Minibinder variants against a DPANN NUDIX hydrolase

This site on a NUDIX hydrolase from the DPANN group poses a mixed chemical problem. A strand edge offers backbone hydrogen bonds, the sheet beside it presents nonpolar side chains, and charged residues line the rim. The starting 71-residue binder pairs its second strand with that edge and lays its second helix across the sheet. All structures and binding effects described here are computed, and none is measured.

Target sequence: MEDIMKANVRVSGIVFKEEKVALVKHENKYNGVYYLLPGGGLERDETIEECAIREVKEEIGLDVKIKSLAYYEDVVSDDDHTLHLIFRCKIIGGKVENLDPDKKVKDIIFMDEEEFRKVKFFPEKLKKTLFSEKDNDFPLSLGKTPFP

Starting binder sequence: MTENERYFKAGIKLYRLLFGEKSLKPDEVAVDGNEIIFNRKDTRKEFALAFKFYVYAVVNKDSPELQKLAQ

Predicted structure:
Amino acid sequence: MEDIMKANVRVSGIVFKEEKVALVKHENKYNGVYYLLPGGGLERDETIEECAIREVKEEIGLDVKIKSLAYYEDVVSDDDHTLHLIFRCKIIGGKVENLDPDKKVKDIIFMDEEEFRKVKFFPEKLKKTLFSEKDNDFPLSLGKTPFP
Amino acid sequence: MTENERYFKAGIKLYRLLFGEKSLKPDEVAVDGNEIIFNRKDTRKEFALAFKFYVYAVVNKDSPELQKLAQ
């Protein structure tokens, strides 16, 4: 008997402007207020890098180019797995604004390191290293993480 | 075959060639848009390996070796 298993792909961008990181504010009953990197699901017929650029543009209005793939994680909810790819980006243009056409309106926040240290951020394992901007030879696995 | 699928399969081939990894074959896994699909029962090792292959393909997409294998 053949078993078929599936995993989704999600892409996010690390975007710094003047030593502040771009974040998107979220809230739910379980976690309260928390922050994520701008990002979303890979769509049909786009490349991984095109997805990162599109999601940053849609959610924070900035045009970016990809510097590197910095991190990845396996986001698990019950039996579902999502490969989450996290790119370092460089701003090349645009204006900060929410351009999300699907009514997924999110608050855009830029935080310096002191502000960032005080908030709830996911993935938690990235919180300690996000501002170091240290690259490895190969993207760092954050392992398995629960869906927030 | 999408571009993402071509590069994913090329990544598995290149990784297996360079490092001798044999536990996941290129025809046991596919990419379809935003999904990675496995044609056999998953184990923890196989998800981690498939994701590593995916990441490997992304990091090396511009290498001549990967591009040759993706054709």

Each design modifies the current lead, which at first is the starting binder. Residues belong to the binder unless marked as the target's.

Design 1. Change N34M; predicted standing against the current lead: underperforms it. N34, in the loop before strand 2, pairs its backbone with target V9 and rests against target L42. Methionine extends the packing to target E43 and R44 but loses the backbone bond, and helix 2 gives up some contacts. The added side-chain contact apparently does not repay these losses.

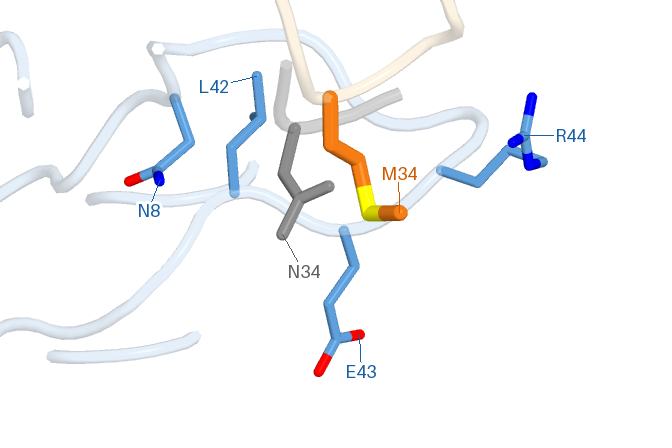
N34M near target N8, L42, E43 and R44, with the old side chain gray, the new one orange and target residues blue. These views use one predicted model apiece and draw its polar contacts as dashes; the text counts only contacts that most of the models share.

Design 2. With G33W and Y54L, the predicted hold on the target loosens greatly. Loop residue G33 only grazes target L42 and R44, while Y54 in helix 2 covers target V9, I48, L83 and L85. The variant cannot be placed reliably. Tryptophan may crowd the loop, or leucine may underfill the nonpolar patch, but the effects are not separable.

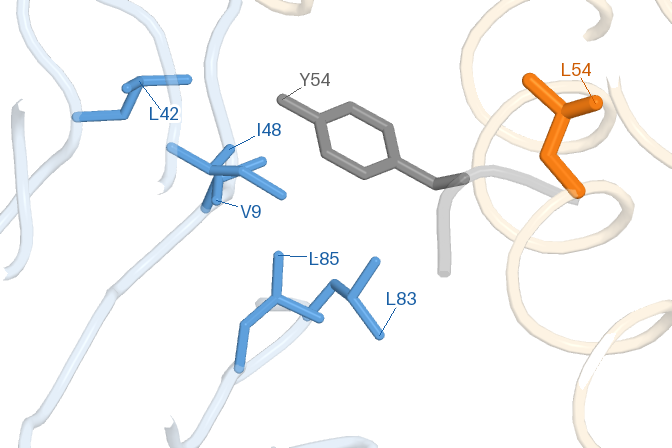
Y54L among target V9, L42, I48, L83 and L85.

Design 3. Relative to the current lead, F38V leaves the modelled association about the same. This strand 2 position keeps its backbone hydrogen bond to target M5 but loses its side-chain packing there. T43 picks up that methionine amid other shifts, which may compensate. The ring seems dispensable, though the lead retains F38.

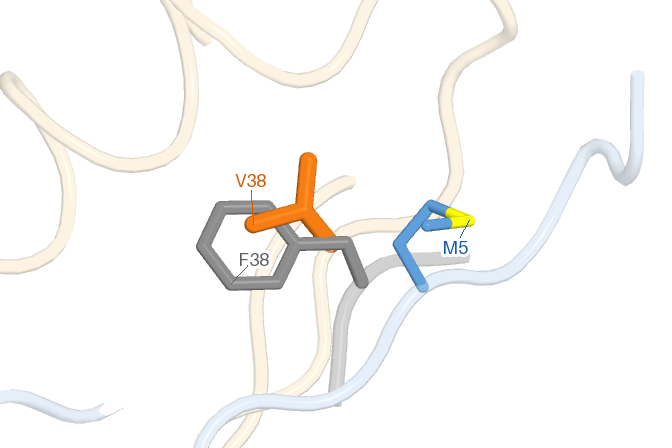
F38V beside target M5.

Design 4. Changes N4S and K41N; predicted standing: far below the current lead. N4 in helix 1 hydrogen-bonds to the backbone of target E46, and loop residue K41 lies against target D3. Both replacements are shorter and may fall out of reach, although no dependable complex emerges to show this.

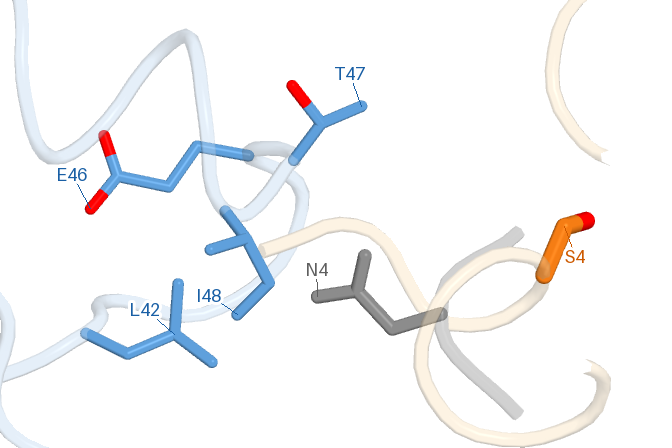
N4S, laid onto the earlier design's pose, near target E46, T47 and I48.

Design 5. With N34Q, the computed hold loosens. Glutamine preserves the loop's backbone bond to target V9 and its packing on target L42, and adds a hydrogen bond to that leucine's backbone and contact with target E43. These gains do not explain the decline. One possibility is the cost of ordering a longer, more flexible side chain.

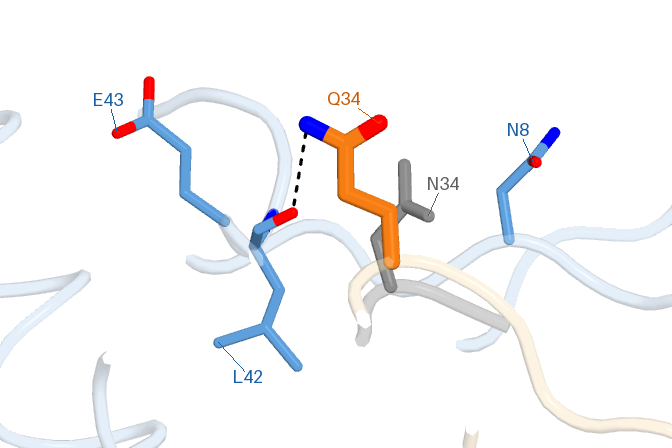
N34Q near target N8, L42 and E43.

Design 6. Relative to the current lead, I36M with V59L greatly weakens the predicted association. I36 in strand 2 pairs with the backbone of target A7 and touches target V9, while V59 in helix 2 meets target L69 and P139. The new binding geometry is uncertain. Both replacements remain nonpolar, which suggests that shape matters at one position or both.

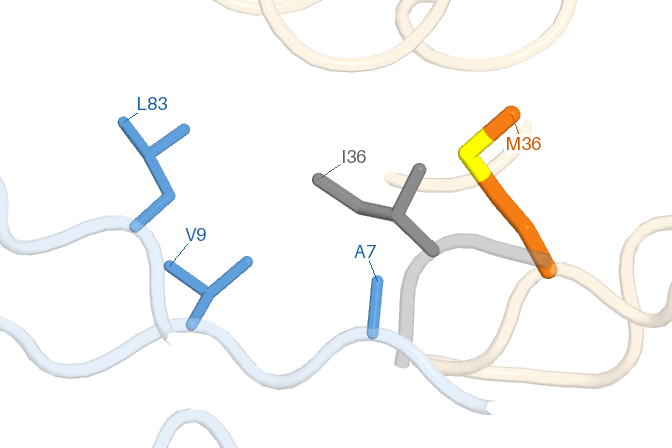
I36M beside target A7, V9 and L83.

Design 7. Changes E3Q and F51M; modelled standing: underperforms the current lead by a wide margin. E3 in helix 1 scarcely reaches target T47, whereas F51 in helix 2 spreads over target A7, D74, T82 and L83. No trustworthy pose results. Losing the broad ring is the likelier cause, though neither change is tested alone.

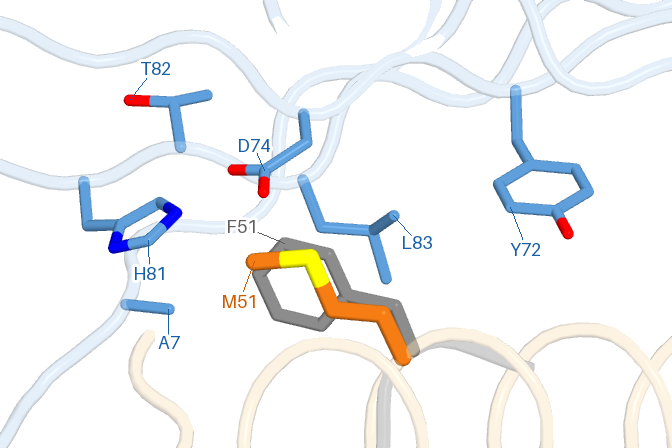
F51M among target A7, Y72, D74, H81, T82 and L83.

Design 8. With F47W, the predicted hold tightens. In helix 2, F47 sits against target M5, A7 and H81, and the larger indole keeps these while reaching target K6. Elsewhere, the D32 backbone bonds to target R44 and I36 meets target L83. Fuller coverage of the strand edge plausibly helps, and this design becomes the current lead.

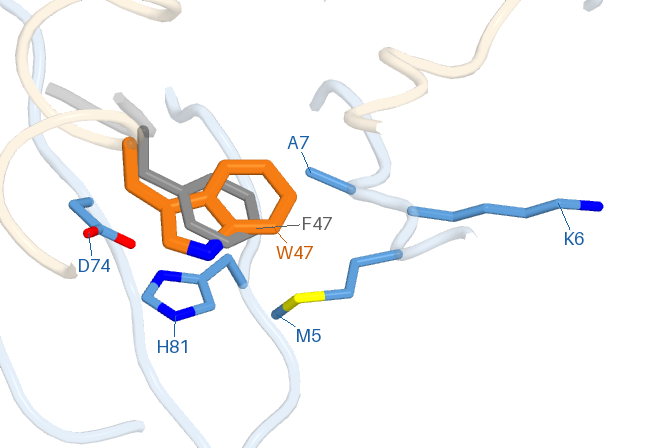
F47W beside target M5, K6, A7 and H81.

Design 9. Relative to the current lead, E3T with Y56V sharply weakens the computed association. E3 lies at the fringe near target T47, and Y56 in helix 2 leans on target F138. The variant has no reliable placement. Valine removes an aromatic contact, and both new residues are β-branched, which can destabilize helices, so either may contribute.

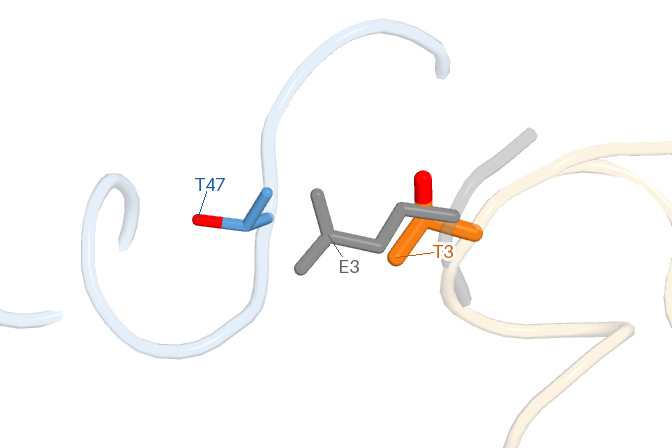
E3T, laid onto the earlier design's pose, near target T47.

Design 10. Change Y54F; predicted standing: below the current lead. Without its hydroxyl, the ring still meets target I48, L83 and L85 but no longer touches target V9. That lost reach may account for the decline in this setting, and the lead keeps tyrosine.

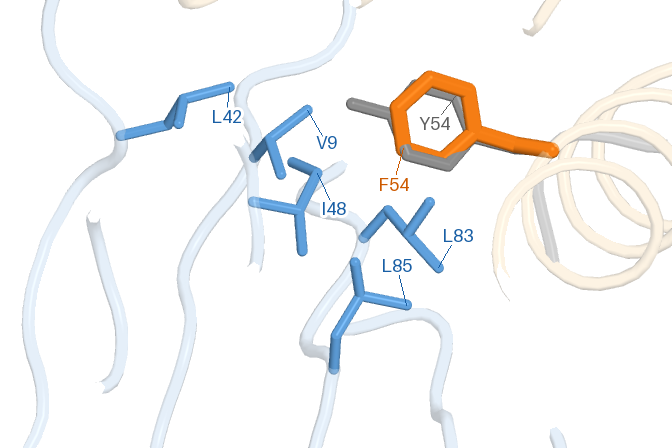
Y54F among target V9, L42, I48, L83 and L85.

Design 11. With D42L and Y56F, the modelled hold tightens. Loop position 42 has no persistent target contact before or after, and either ring at 56 rests on target F138. F38 and K41 gain packing on target M5, while the contacts added in design 8 disappear. The direct contacts do not explain the gain, though the loop may settle differently without its aspartate. Both changes carry forward.

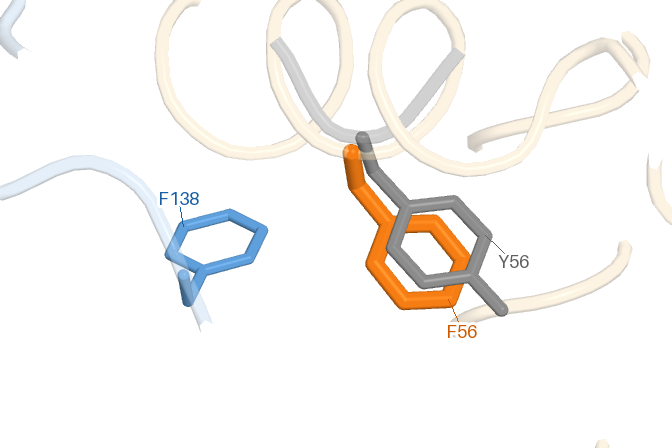
Y56F beside target F138.

Design 12. Relative to the current lead, K52N with Y54G severely weakens the predicted association. In the lead, these helix 2 residues touch target F138 and L83, respectively. The variant's position on the target is unresolved. Glycine removes the ring and tends to loosen a helix, a plausible cause, but shortening K52 could also matter.

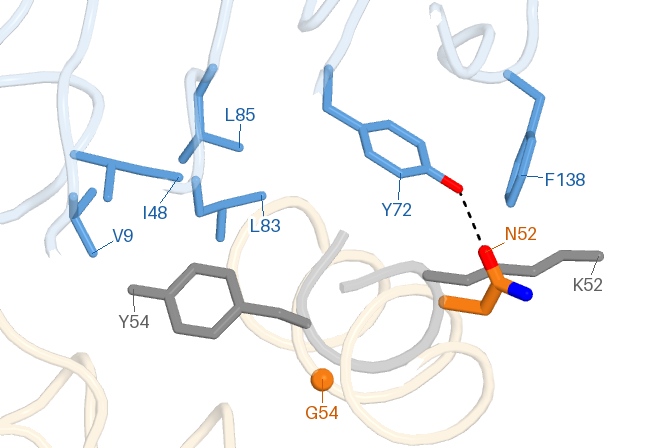
Y54G and K52N with target V9, I48, Y72, L83, L85 and F138.

Design 13. Change Y54F, now alongside L42 and F56; predicted standing: outperforms the current lead. Here tyrosine packs only against target L83, whereas phenylalanine also reaches target I48 and L85. V58 gains target F87 and V59 gains target L69, suggesting a better-seated helix. The change that reduces packing in design 10 thus extends it in this background, and it is kept.

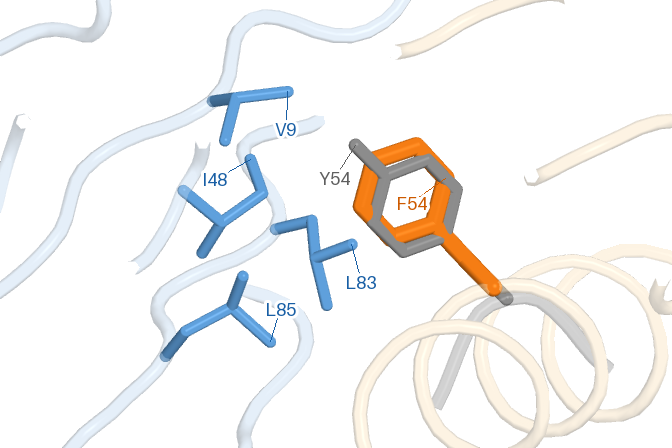
Y54F among target V9, I48, L83 and L85.

Design 14. With N39S, the computed hold loosens. This loop residue's faint contact moves from target D3 to M5. L42 and W47 gain hydrogen bonds to the backbone of target I4, and binder R44 forms a salt bridge with target D74. However, R40 loses its backbone bond to target D3 and F38 its packing on target M5. The rearrangement appears to be a poor trade.

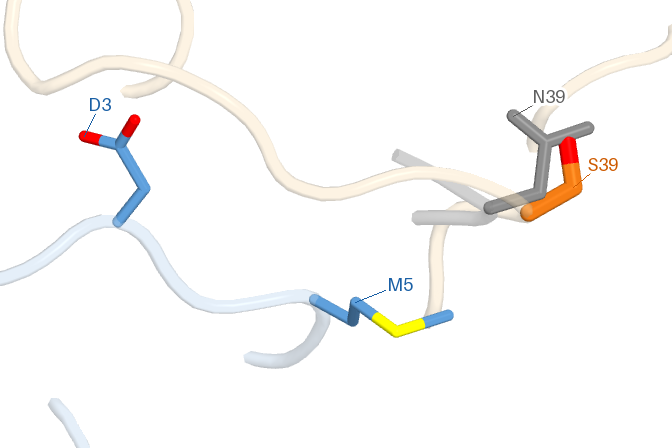
N39S near target D3 and M5.

Design 15. Relative to the current lead, L42F greatly weakens the predicted association. Both side chains merely brush target M5 from the loop, and elsewhere F51 loses contact with target Y72. So small a difference does not explain so large a drop, though the bulkier ring may disturb the binder's own packing.

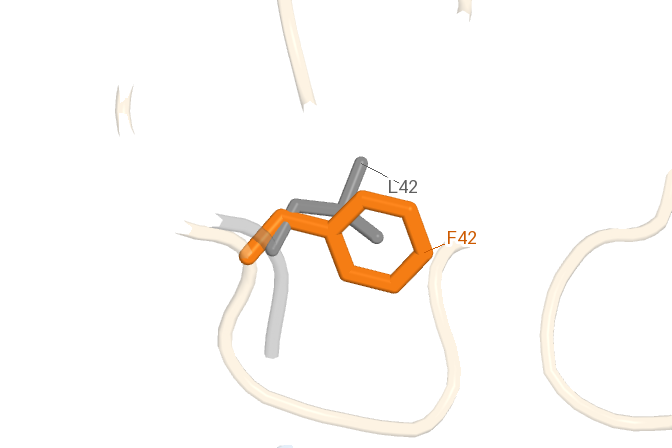
L42F, with no target residue close enough to be drawn.

Design 16. Changes I36D and F38M; modelled standing: far behind the current lead. These strand 2 residues pair with the backbone of target A7 and M5, and their side chains cover target V9 and M5. No credible complex is obtained. Since position 38 tolerates valine in design 3, suspicion falls mainly on placing aspartate's charge against a nonpolar surface.

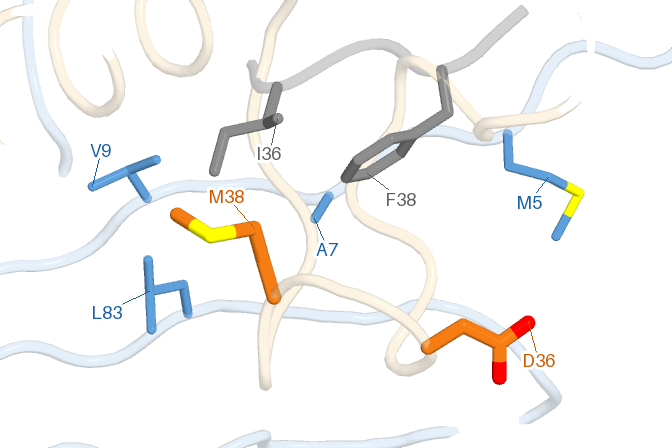
I36D and F38M, laid onto the earlier design's pose, near target M5, A7, V9 and L83.

Design 17. With N34D and K52R, the predicted hold loosens drastically. In the lead, N34 engages target V9 and L42, and K52 lies along target F138; the variant's contacts cannot be assigned with confidence. A new charge beside the target's leucine may be costly, consistent with the earlier sensitivity of position 34, but arginine may share the blame.

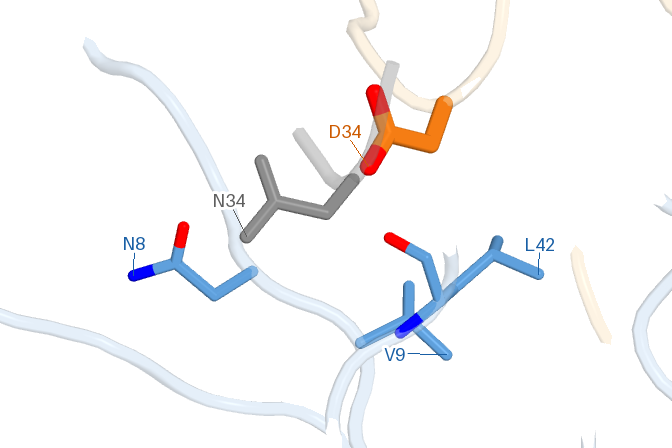
N34D near target N8, V9 and L42.

Design 18. Relative to the current lead, R44E with W47L strengthens the computed association. Binder R44 in helix 2 places a positive charge near target K144, and glutamate turns that repulsion into a salt bridge. Leucine at 47 keeps packing on target M5 and H81 but gives up target A7 and a hydrogen bond to the histidine. Binder L42 also settles against target M5. The charge reversal is an appealing explanation, though it is not isolated, and both changes carry forward.

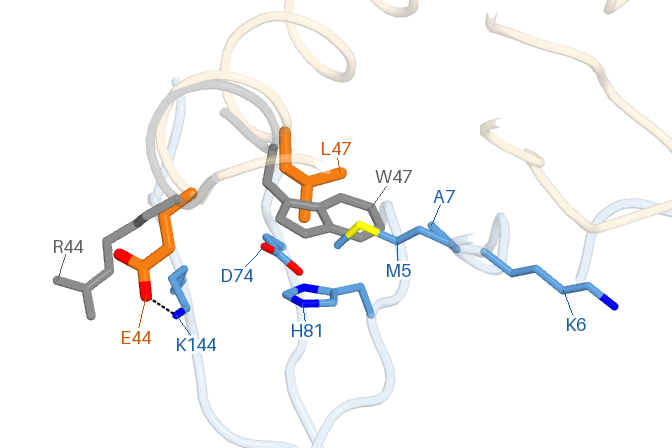
W47L and R44E with target M5, A7, H81 and K144.

Design 19. Change L42V; predicted standing: underperforms the current lead. Valine still touches target M5 from the loop, and F51 gains target T82, so the contacts offer no clear reason. A shorter, β-branched side chain may suit this loop less well. Leucine stays.

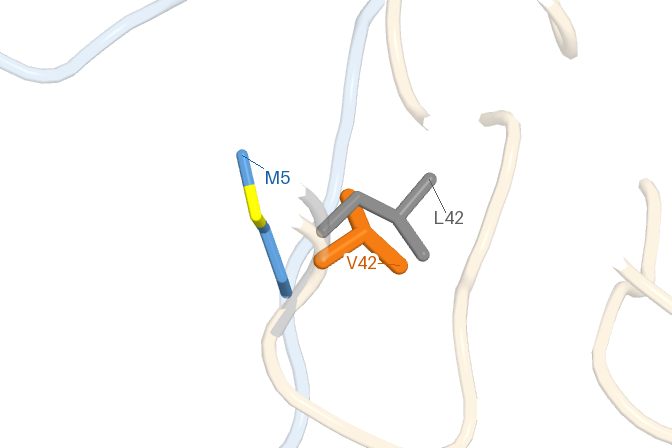
L42V beside target M5.

The best design overall is design 18, which carries D42L, R44E, F47L, Y54F and Y56F relative to the start. Its predicted binding is far better than the starting binder's, and its interface is modelled with confidence.

Final binder sequence: MTENERYFKAGIKLYRLLFGEKSLKPDEVAVDGNEIIFNRKLTEKELALAFKFFVFAVVNKDSPELQKLAQ

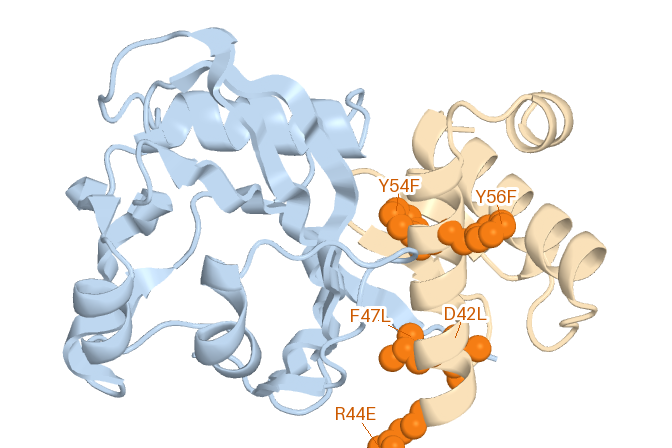
The final complex, with the target pale blue, the binder pale orange and side chains that differ from the start as orange spheres.

The predictions favor a binder that pairs its backbone with target V9, A7, M5 and D3 through positions 34, 36, 38, 40 and 41. Along this stretch they prefer asparagine at 34 and 39, and leucine over phenylalanine or valine at 42. Position 36 probably needs a branched nonpolar side chain such as isoleucine, while 38 accepts phenylalanine or valine.

On helix 2, they favor a continuous nonpolar face: F51 over target A7, Y72 and L83, a ring at 54 over target I48, L83 and L85, and another at 56 against target F138. Valines at 55, 58 and 59 surround target L69. Whether tyrosine or phenylalanine suits 54 depends on the rest of the binder, and 47 does well as tryptophan or, alongside E44, as leucine. At the rim, the favored design matches charges, with D32, E35, E44 and K61 facing target R44, K6, K144 and E49, respectively.

The predictions argue against lengthening residue 34, even when that adds contacts. More tentatively, because the evidence comes from paired changes, they also discourage removing the rings at 51, 54 or 56, putting a charge at 36, and leaving a positive side chain beside target K144.